# An antibody Fv against a Rhodoferax pyocin activator PrtN family protein

Target: MTEEKRLLLSEVCQEYFGITDRIAQRKASMGLLPVPAFRLSGTRKGPLYVLQSDLDAHVKRQYEEAQKLNSQMRRAGLV

Starting Fv (H: heavy, L: light, each numbered sequentially): VH: QVQLQQSGPELEKPGASVKISCKASGYTFTDYVMNWVKQSHGKSLEWIGLIYPGNGFISYNQKFRGKATLTVDKSSSTAYMDLLSLTSEDSAVYFCARFNIDQDGFQYWGSGTPVTVSS VL: DIELTQSPAIMSASPGEKVTMTCSASSSVYLLHWYQQKSGTSPKRWIYDASNLDSGVPGRFSGSGSGNSYSLTISSVEAEDDATYYCQQEGNVSSTFGSGTKVEIK

All structures and effects on binding were computed, not measured.

## CDR-H3 and CDR-L3 at target Arg26

With H:F99M, the binder was predicted to hold the target more firmly. H:Met99 lay against target Arg26 as the phenylalanine had, and its flexible chain may have fitted the arginine better. H:Phe57 gained contact with target Ser29 and L:Asn92 a backbone hydrogen bond to Arg26, although L:Asp49 lost its salt bridge to target Arg22. This mutant became the parent.

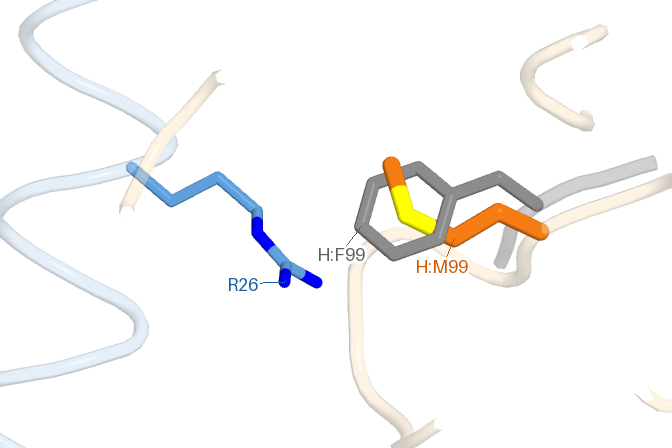
H:F99M beside target Arg26, with the old side chain gray, the new one orange and target residues blue. Here and below, any dashes link polar atoms that lie close in one sampled model; the description keeps to bonds found in a majority of the models.

With H:Q103G/L:Y30D/L:N92P installed, the model gave a roughly equivalent binder. H:Gly103 lost the glutamine's backbone hydrogen bond to target Arg26, while L:Asp30 sat closer against target Arg22 than the tyrosine had, and L:Pro92 also reached Arg22. Gains and losses may have cancelled, and the parent stayed.

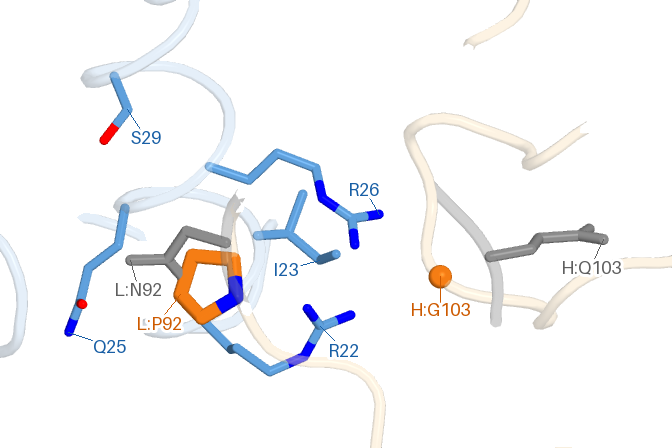
L:N92P and H:Q103G with target Arg22, Ile23, Gln25, Arg26 and Ser29.

Modelled alone, L:N92P appeared to leave binding unaffected and was not kept. Proline retained both the packing against target Gln25 and Arg26 and the backbone hydrogen bond to Arg26, so the asparagine's amide seemed dispensable.

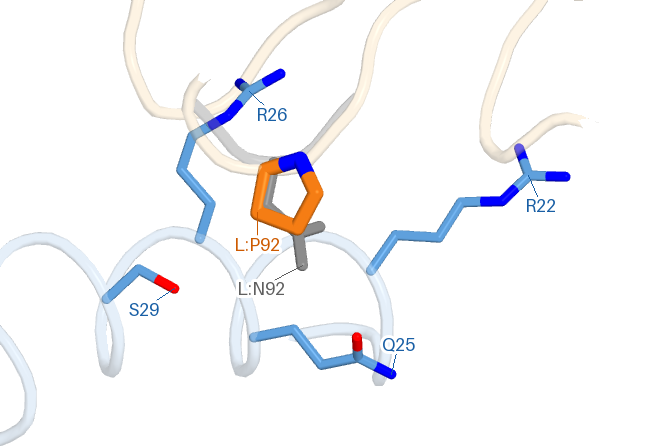
L:N92P with target Arg22, Gln25, Arg26 and Ser29.

## The heavy chain around target Lys27 and Met30

For H:N55K, predicted binding deteriorated relative to the parent. H:Asn55 had hydrogen-bonded to the backbone of target Met30, and the mutant could not be placed reliably. Lysine was perhaps too long for that bond, and its charge poorly suited to a basic surface.

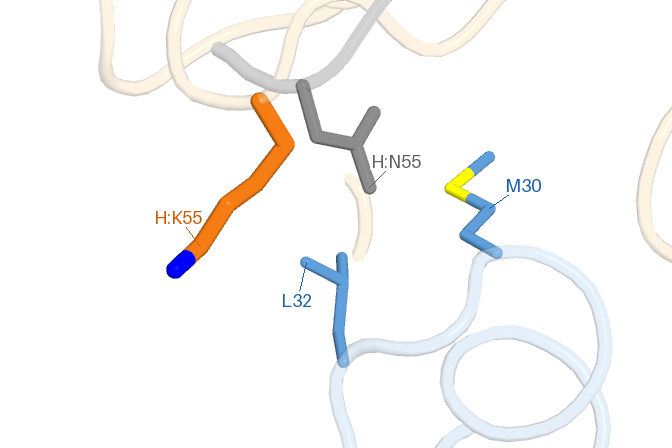
H:N55K with target Met30 and Leu32.

Computed binding after H:Y52K/H:I101T/H:D102F was far weaker, with no trustworthy complex. In the parent, H:Tyr52 had covered target Met30 and Leu32, H:Ile101 had rested on Lys27 and Met30, and H:Asp102 had formed a salt bridge with Lys27. The replacements removed hydrophobic surface and a complementary charge together, so none could be blamed alone.

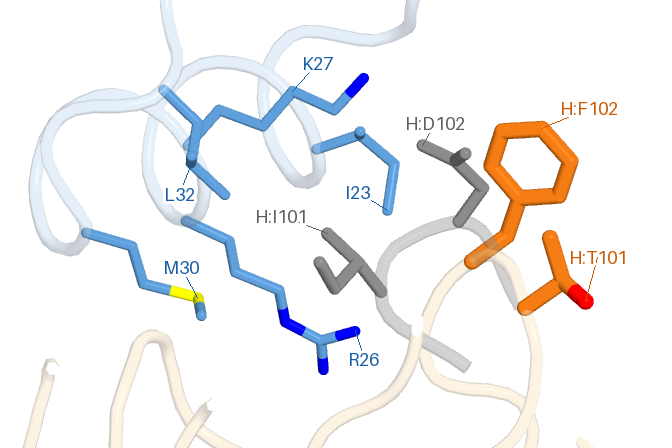
H:I101T and H:D102F laid onto the parent's pose, with target Ile23, Arg26, Lys27, Met30 and Leu32.

When the binder took on H:M99E/H:D102R/L:E90D, its predicted engagement was impaired. H:Glu99 made a new salt bridge to target Arg26, but H:Arg102 traded the bridge to Lys27 for a backbone hydrogen bond to Arg22 and contact with Ile23. The shorter L:Asp90 lost the glutamate's bridge to Arg26 and backbone bond to Arg22. These losses apparently outweighed the gains, which included hydrogen bonds from L:Asn92.

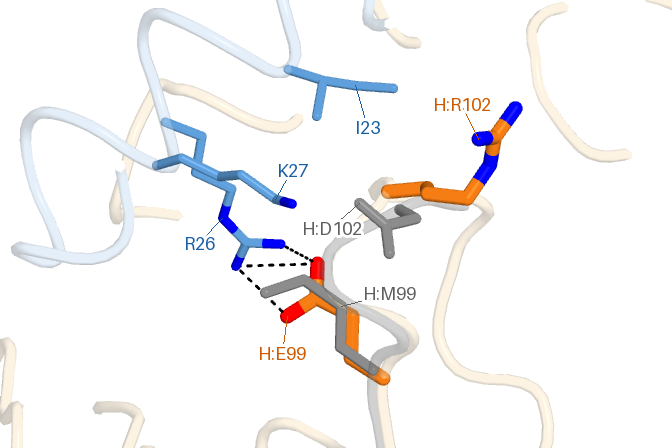
H:D102R and H:M99E with target Ile23, Arg26 and Lys27.

With H:Y52W/H:F57Y/L:L31V, the binder was expected to hold the target far less firmly, and its placement was uncertain. H:Tyr52 and H:Phe57 had both lain against target Met30, and L:Leu31 against Arg22. A larger ring and an added hydroxyl may have crowded the methionine, though the valine's share was unknown.

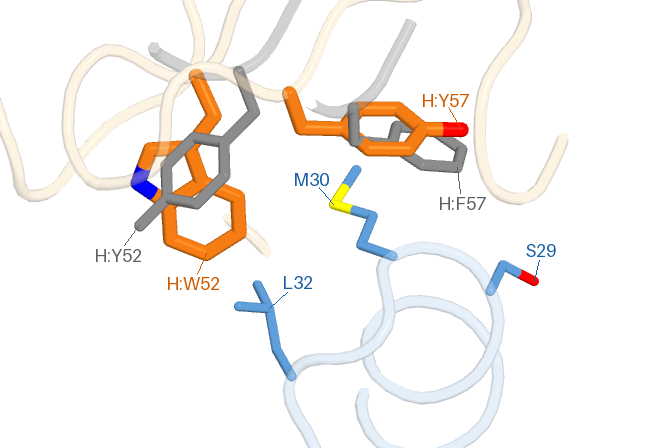
H:Y52W and H:F57Y with target Ser29, Met30 and Leu32.

## CDR-L1 and the CDR3 loops near target Arg22

With L:L31T installed, the predicted binder was about equivalent, and the parent stayed. Threonine leaned on target Arg22 as leucine had, suggesting that this contact did not need a large hydrophobic side chain.

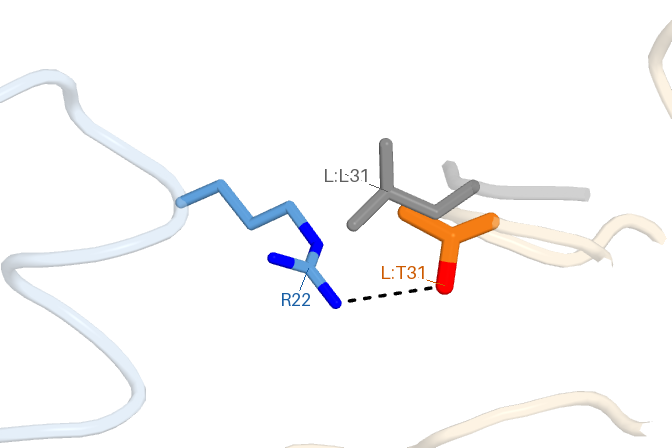
L:L31T beside target Arg22.

In the model, H:N100E/H:Q103G/L:N92P appeared to enhance binding. H:Asn100 had only grazed target Arg26, whereas H:Glu100 made a backbone hydrogen bond to it. The backbone bond at H:103 moved from Arg26 to Arg22, and L:Pro92 kept the asparagine's contacts. The glycine and proline had already appeared without benefit, which pointed toward the glutamate or the combination, but H:N100E was never tried alone. This mutant became the parent.

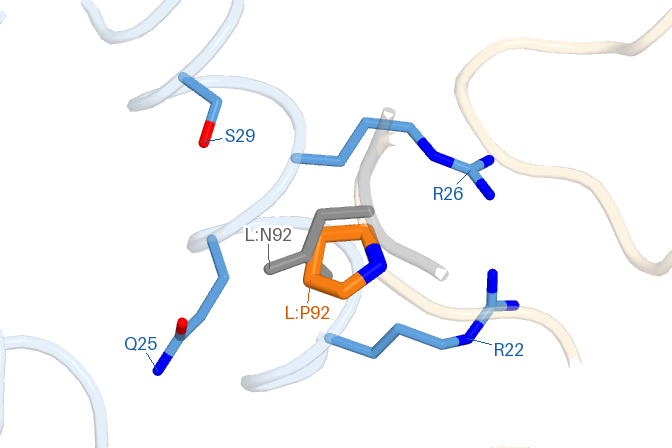
L:N92P with target Arg22, Gln25, Arg26 and Ser29.

For H:Q107D, predicted binding held steady. Neither glutamine nor aspartate made lasting contact with the target, and the replacement was set aside.

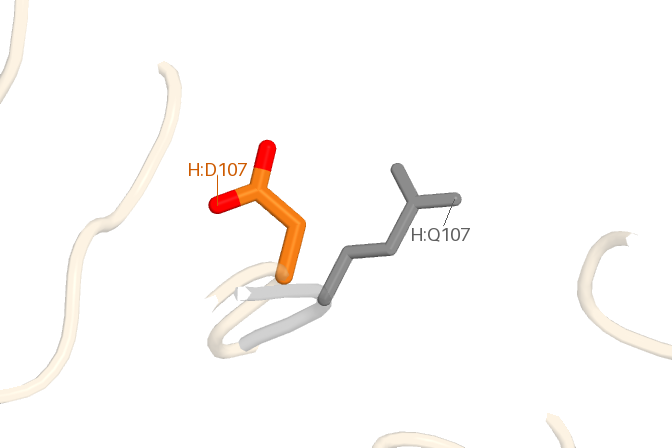
H:Q107D, with no target residue near enough to draw.

Modelled binding after H:D102T/L:Y30R/L:L31F was far weaker, and no reliable arrangement emerged. Threonine could not supply H:Asp102's salt bridge to target Lys27. L:Tyr30 and L:Leu31 had both touched target Arg22, where an arginine might be repelled and a phenylalanine might be too bulky. These effects were not separated.

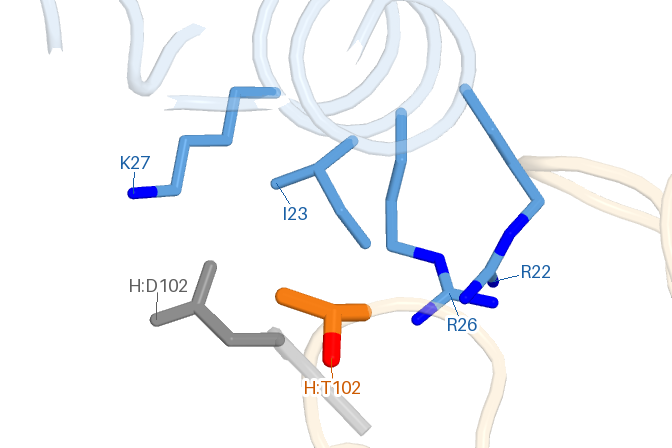
H:D102T laid onto the parent's pose, with target Arg22, Ile23, Arg26 and Lys27.

## Loops of both chains along the target helix

When the binder took on H:N55H/H:F57R/L:P92S, its computed engagement was greatly impaired, leaving no dependable complex. The replacements affected H:Asn55's hydrogen bond to target Met30, H:Phe57's cover of Ser29 and Met30, and L:Pro92's seat on Gln25 and Arg26. Exchanging a hydrophobic ring for a positive charge was a plausible cause, though not an isolated one.

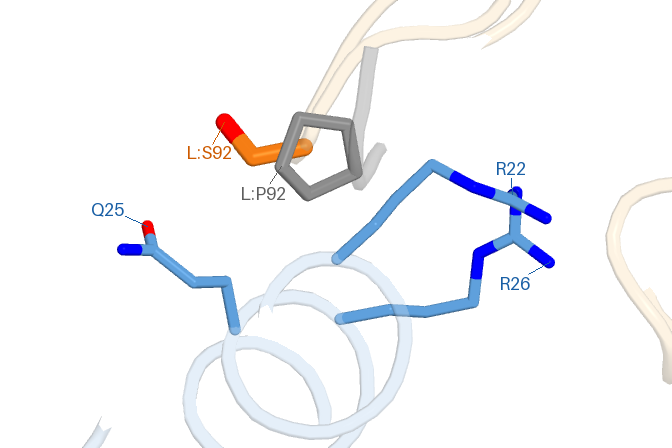
L:P92S laid onto the parent's pose, with target Arg22, Gln25 and Arg26.

With H:E100Q/H:G103D/L:L31Q, the binder was predicted to hold the target about as firmly, and the parent stayed. H:Gln100 and H:Asp103 kept the backbone hydrogen bonds to target Arg26 and Arg22, respectively, suggesting that charge mattered little at these positions. L:Gln31 added a hydrogen bond to Arg22 and H:Ile101 touched Met30, without net benefit.

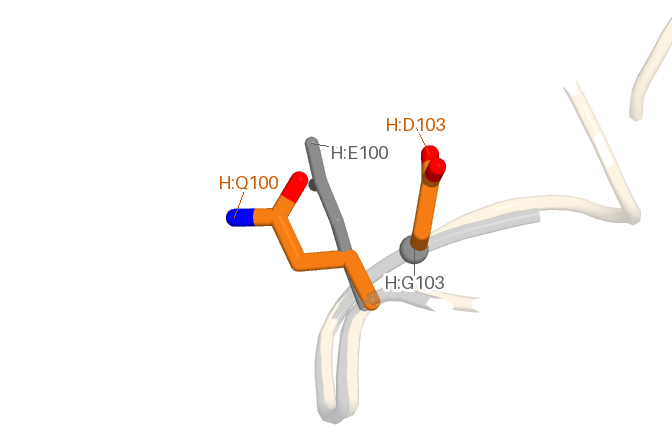
H:G103D and H:E100Q, with no target residue near enough to draw.

With H:Q107D/L:L31T/L:A50V installed, the model gave a far superior binder, which became the parent. L:Thr31 kept the leucine's contact with target Arg22, while H:107 and L:50 made no lasting target contact before or after. Elsewhere, H:Gly103 gained a backbone hydrogen bond to target Arg26 and L:Tyr30 reached Asp21. The first two replacements had each been neutral alone, so L:Val50 or the combination may have repositioned the loops. The contacts did not explain the size of the gain.

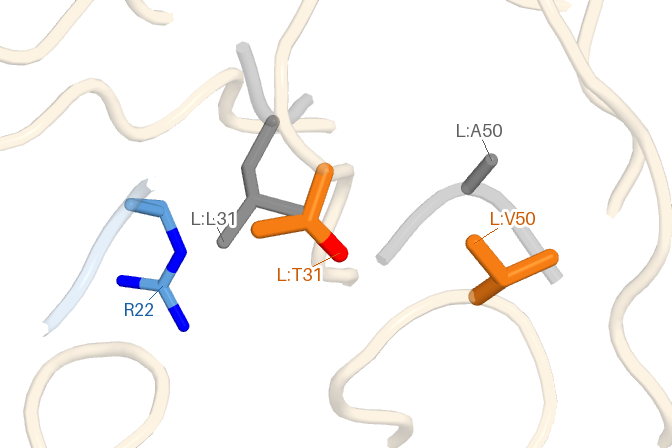
L:L31T and L:A50V with target Arg22.

## The heavy chain beside target Leu32

Once modelled, H:N55S appeared to leave binding unaffected and was not adopted. Serine kept the hydrogen bond to the backbone of target Met30, suggesting that a small polar group sufficed where lysine had not. L:Tyr30 exchanged its contact with target Asp21 for a hydrogen bond to Gln25, and L:Gly91 gained a backbone bond to Arg26.

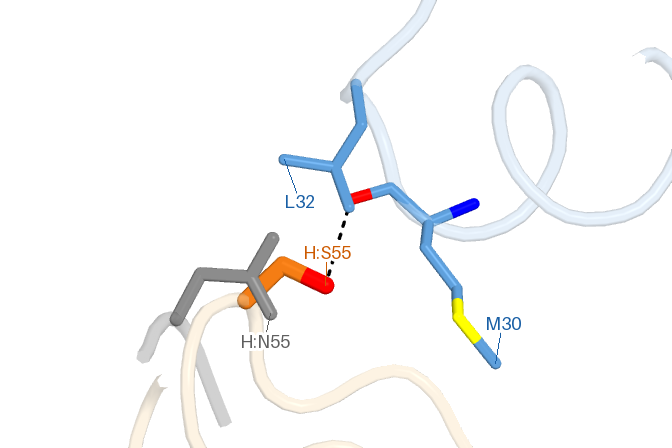
H:N55S with target Met30 and Leu32.

For H:I101Y, predicted binding deteriorated sharply. Tyrosine kept the isoleucine's backbone hydrogen bond to target Arg26 and its packing against Lys27 and Leu32, but neighbouring H:Asp102 lost its salt bridge to Lys27. The larger ring probably disturbed that pairing, and the parent stayed.

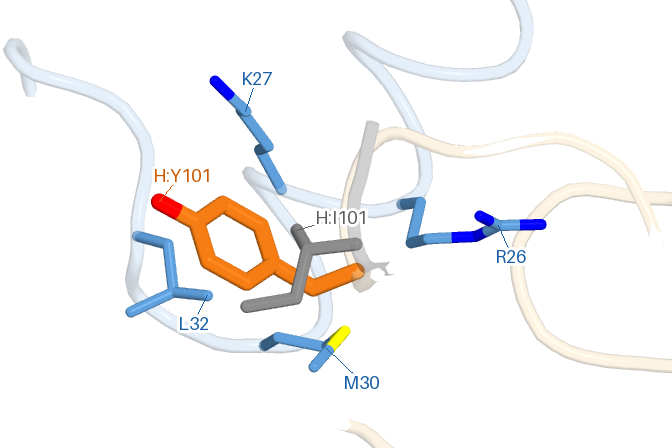
H:I101Y with target Arg26, Lys27, Met30 and Leu32.

## What the target wanted

The best design carried H:F99M/H:N100E/H:Q103G/H:Q107D/L:L31T/L:A50V/L:N92P. It was predicted to bind far better than the starting Fv, with a confidently modelled interface.

Best design: VH: QVQLQQSGPELEKPGASVKISCKASGYTFTDYVMNWVKQSHGKSLEWIGLIYPGNGFISYNQKFRGKATLTVDKSSSTAYMDLLSLTSEDSAVYFCARMEIDGDGFDYWGSGTPVTVSS VL: DIELTQSPAIMSASPGEKVTMTCSASSSVYTLHWYQQKSGTSPKRWIYDVSNLDSGVPGRFSGSGSGNSYSLTISSVEAEDDATYYCQQEGPVSSTFGSGTKVEIK

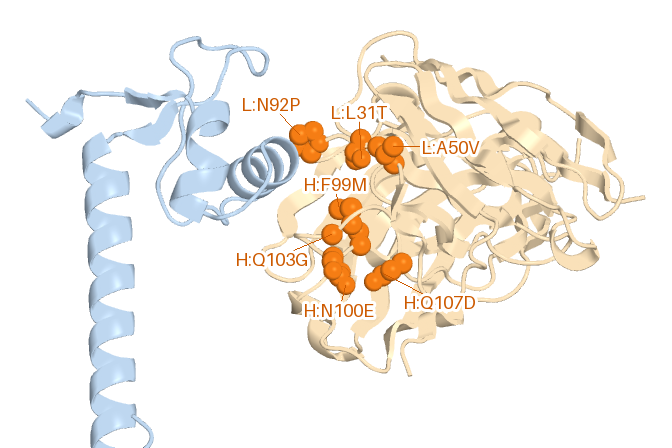
The whole complex, with the target pale blue, the binder pale orange and side chains that differ from the start as orange spheres.

The predictions favored acidic partners for the target's basic helix: H:Asp102 for Lys27, H:Asp104 for Arg22, and L:Glu90 for Arg22 and Arg26. Target Arg26 was further enclosed by H:Met99, L:Pro92 and L:Val93, and by backbone hydrogen bonds from H:100, H:101, H:103 and L:92. Of these, H:100, H:103 and L:92 accepted more than one side chain, as did L:31 with leucine, threonine or glutamine beside Arg22.

Around target Met30 and Leu32, the models favored hydrophobic cover from H:Val33, H:Tyr52, H:Phe57 and H:Ile101, with a small polar asparagine or serine at H:55. They disfavored lysine at H:55 and tyrosine at H:101. Every mutant that added a positive charge at the interface, replaced H:Asp102 or altered the CDR-H2 aromatics also had weaker predicted binding, though most of that evidence came from combined replacements.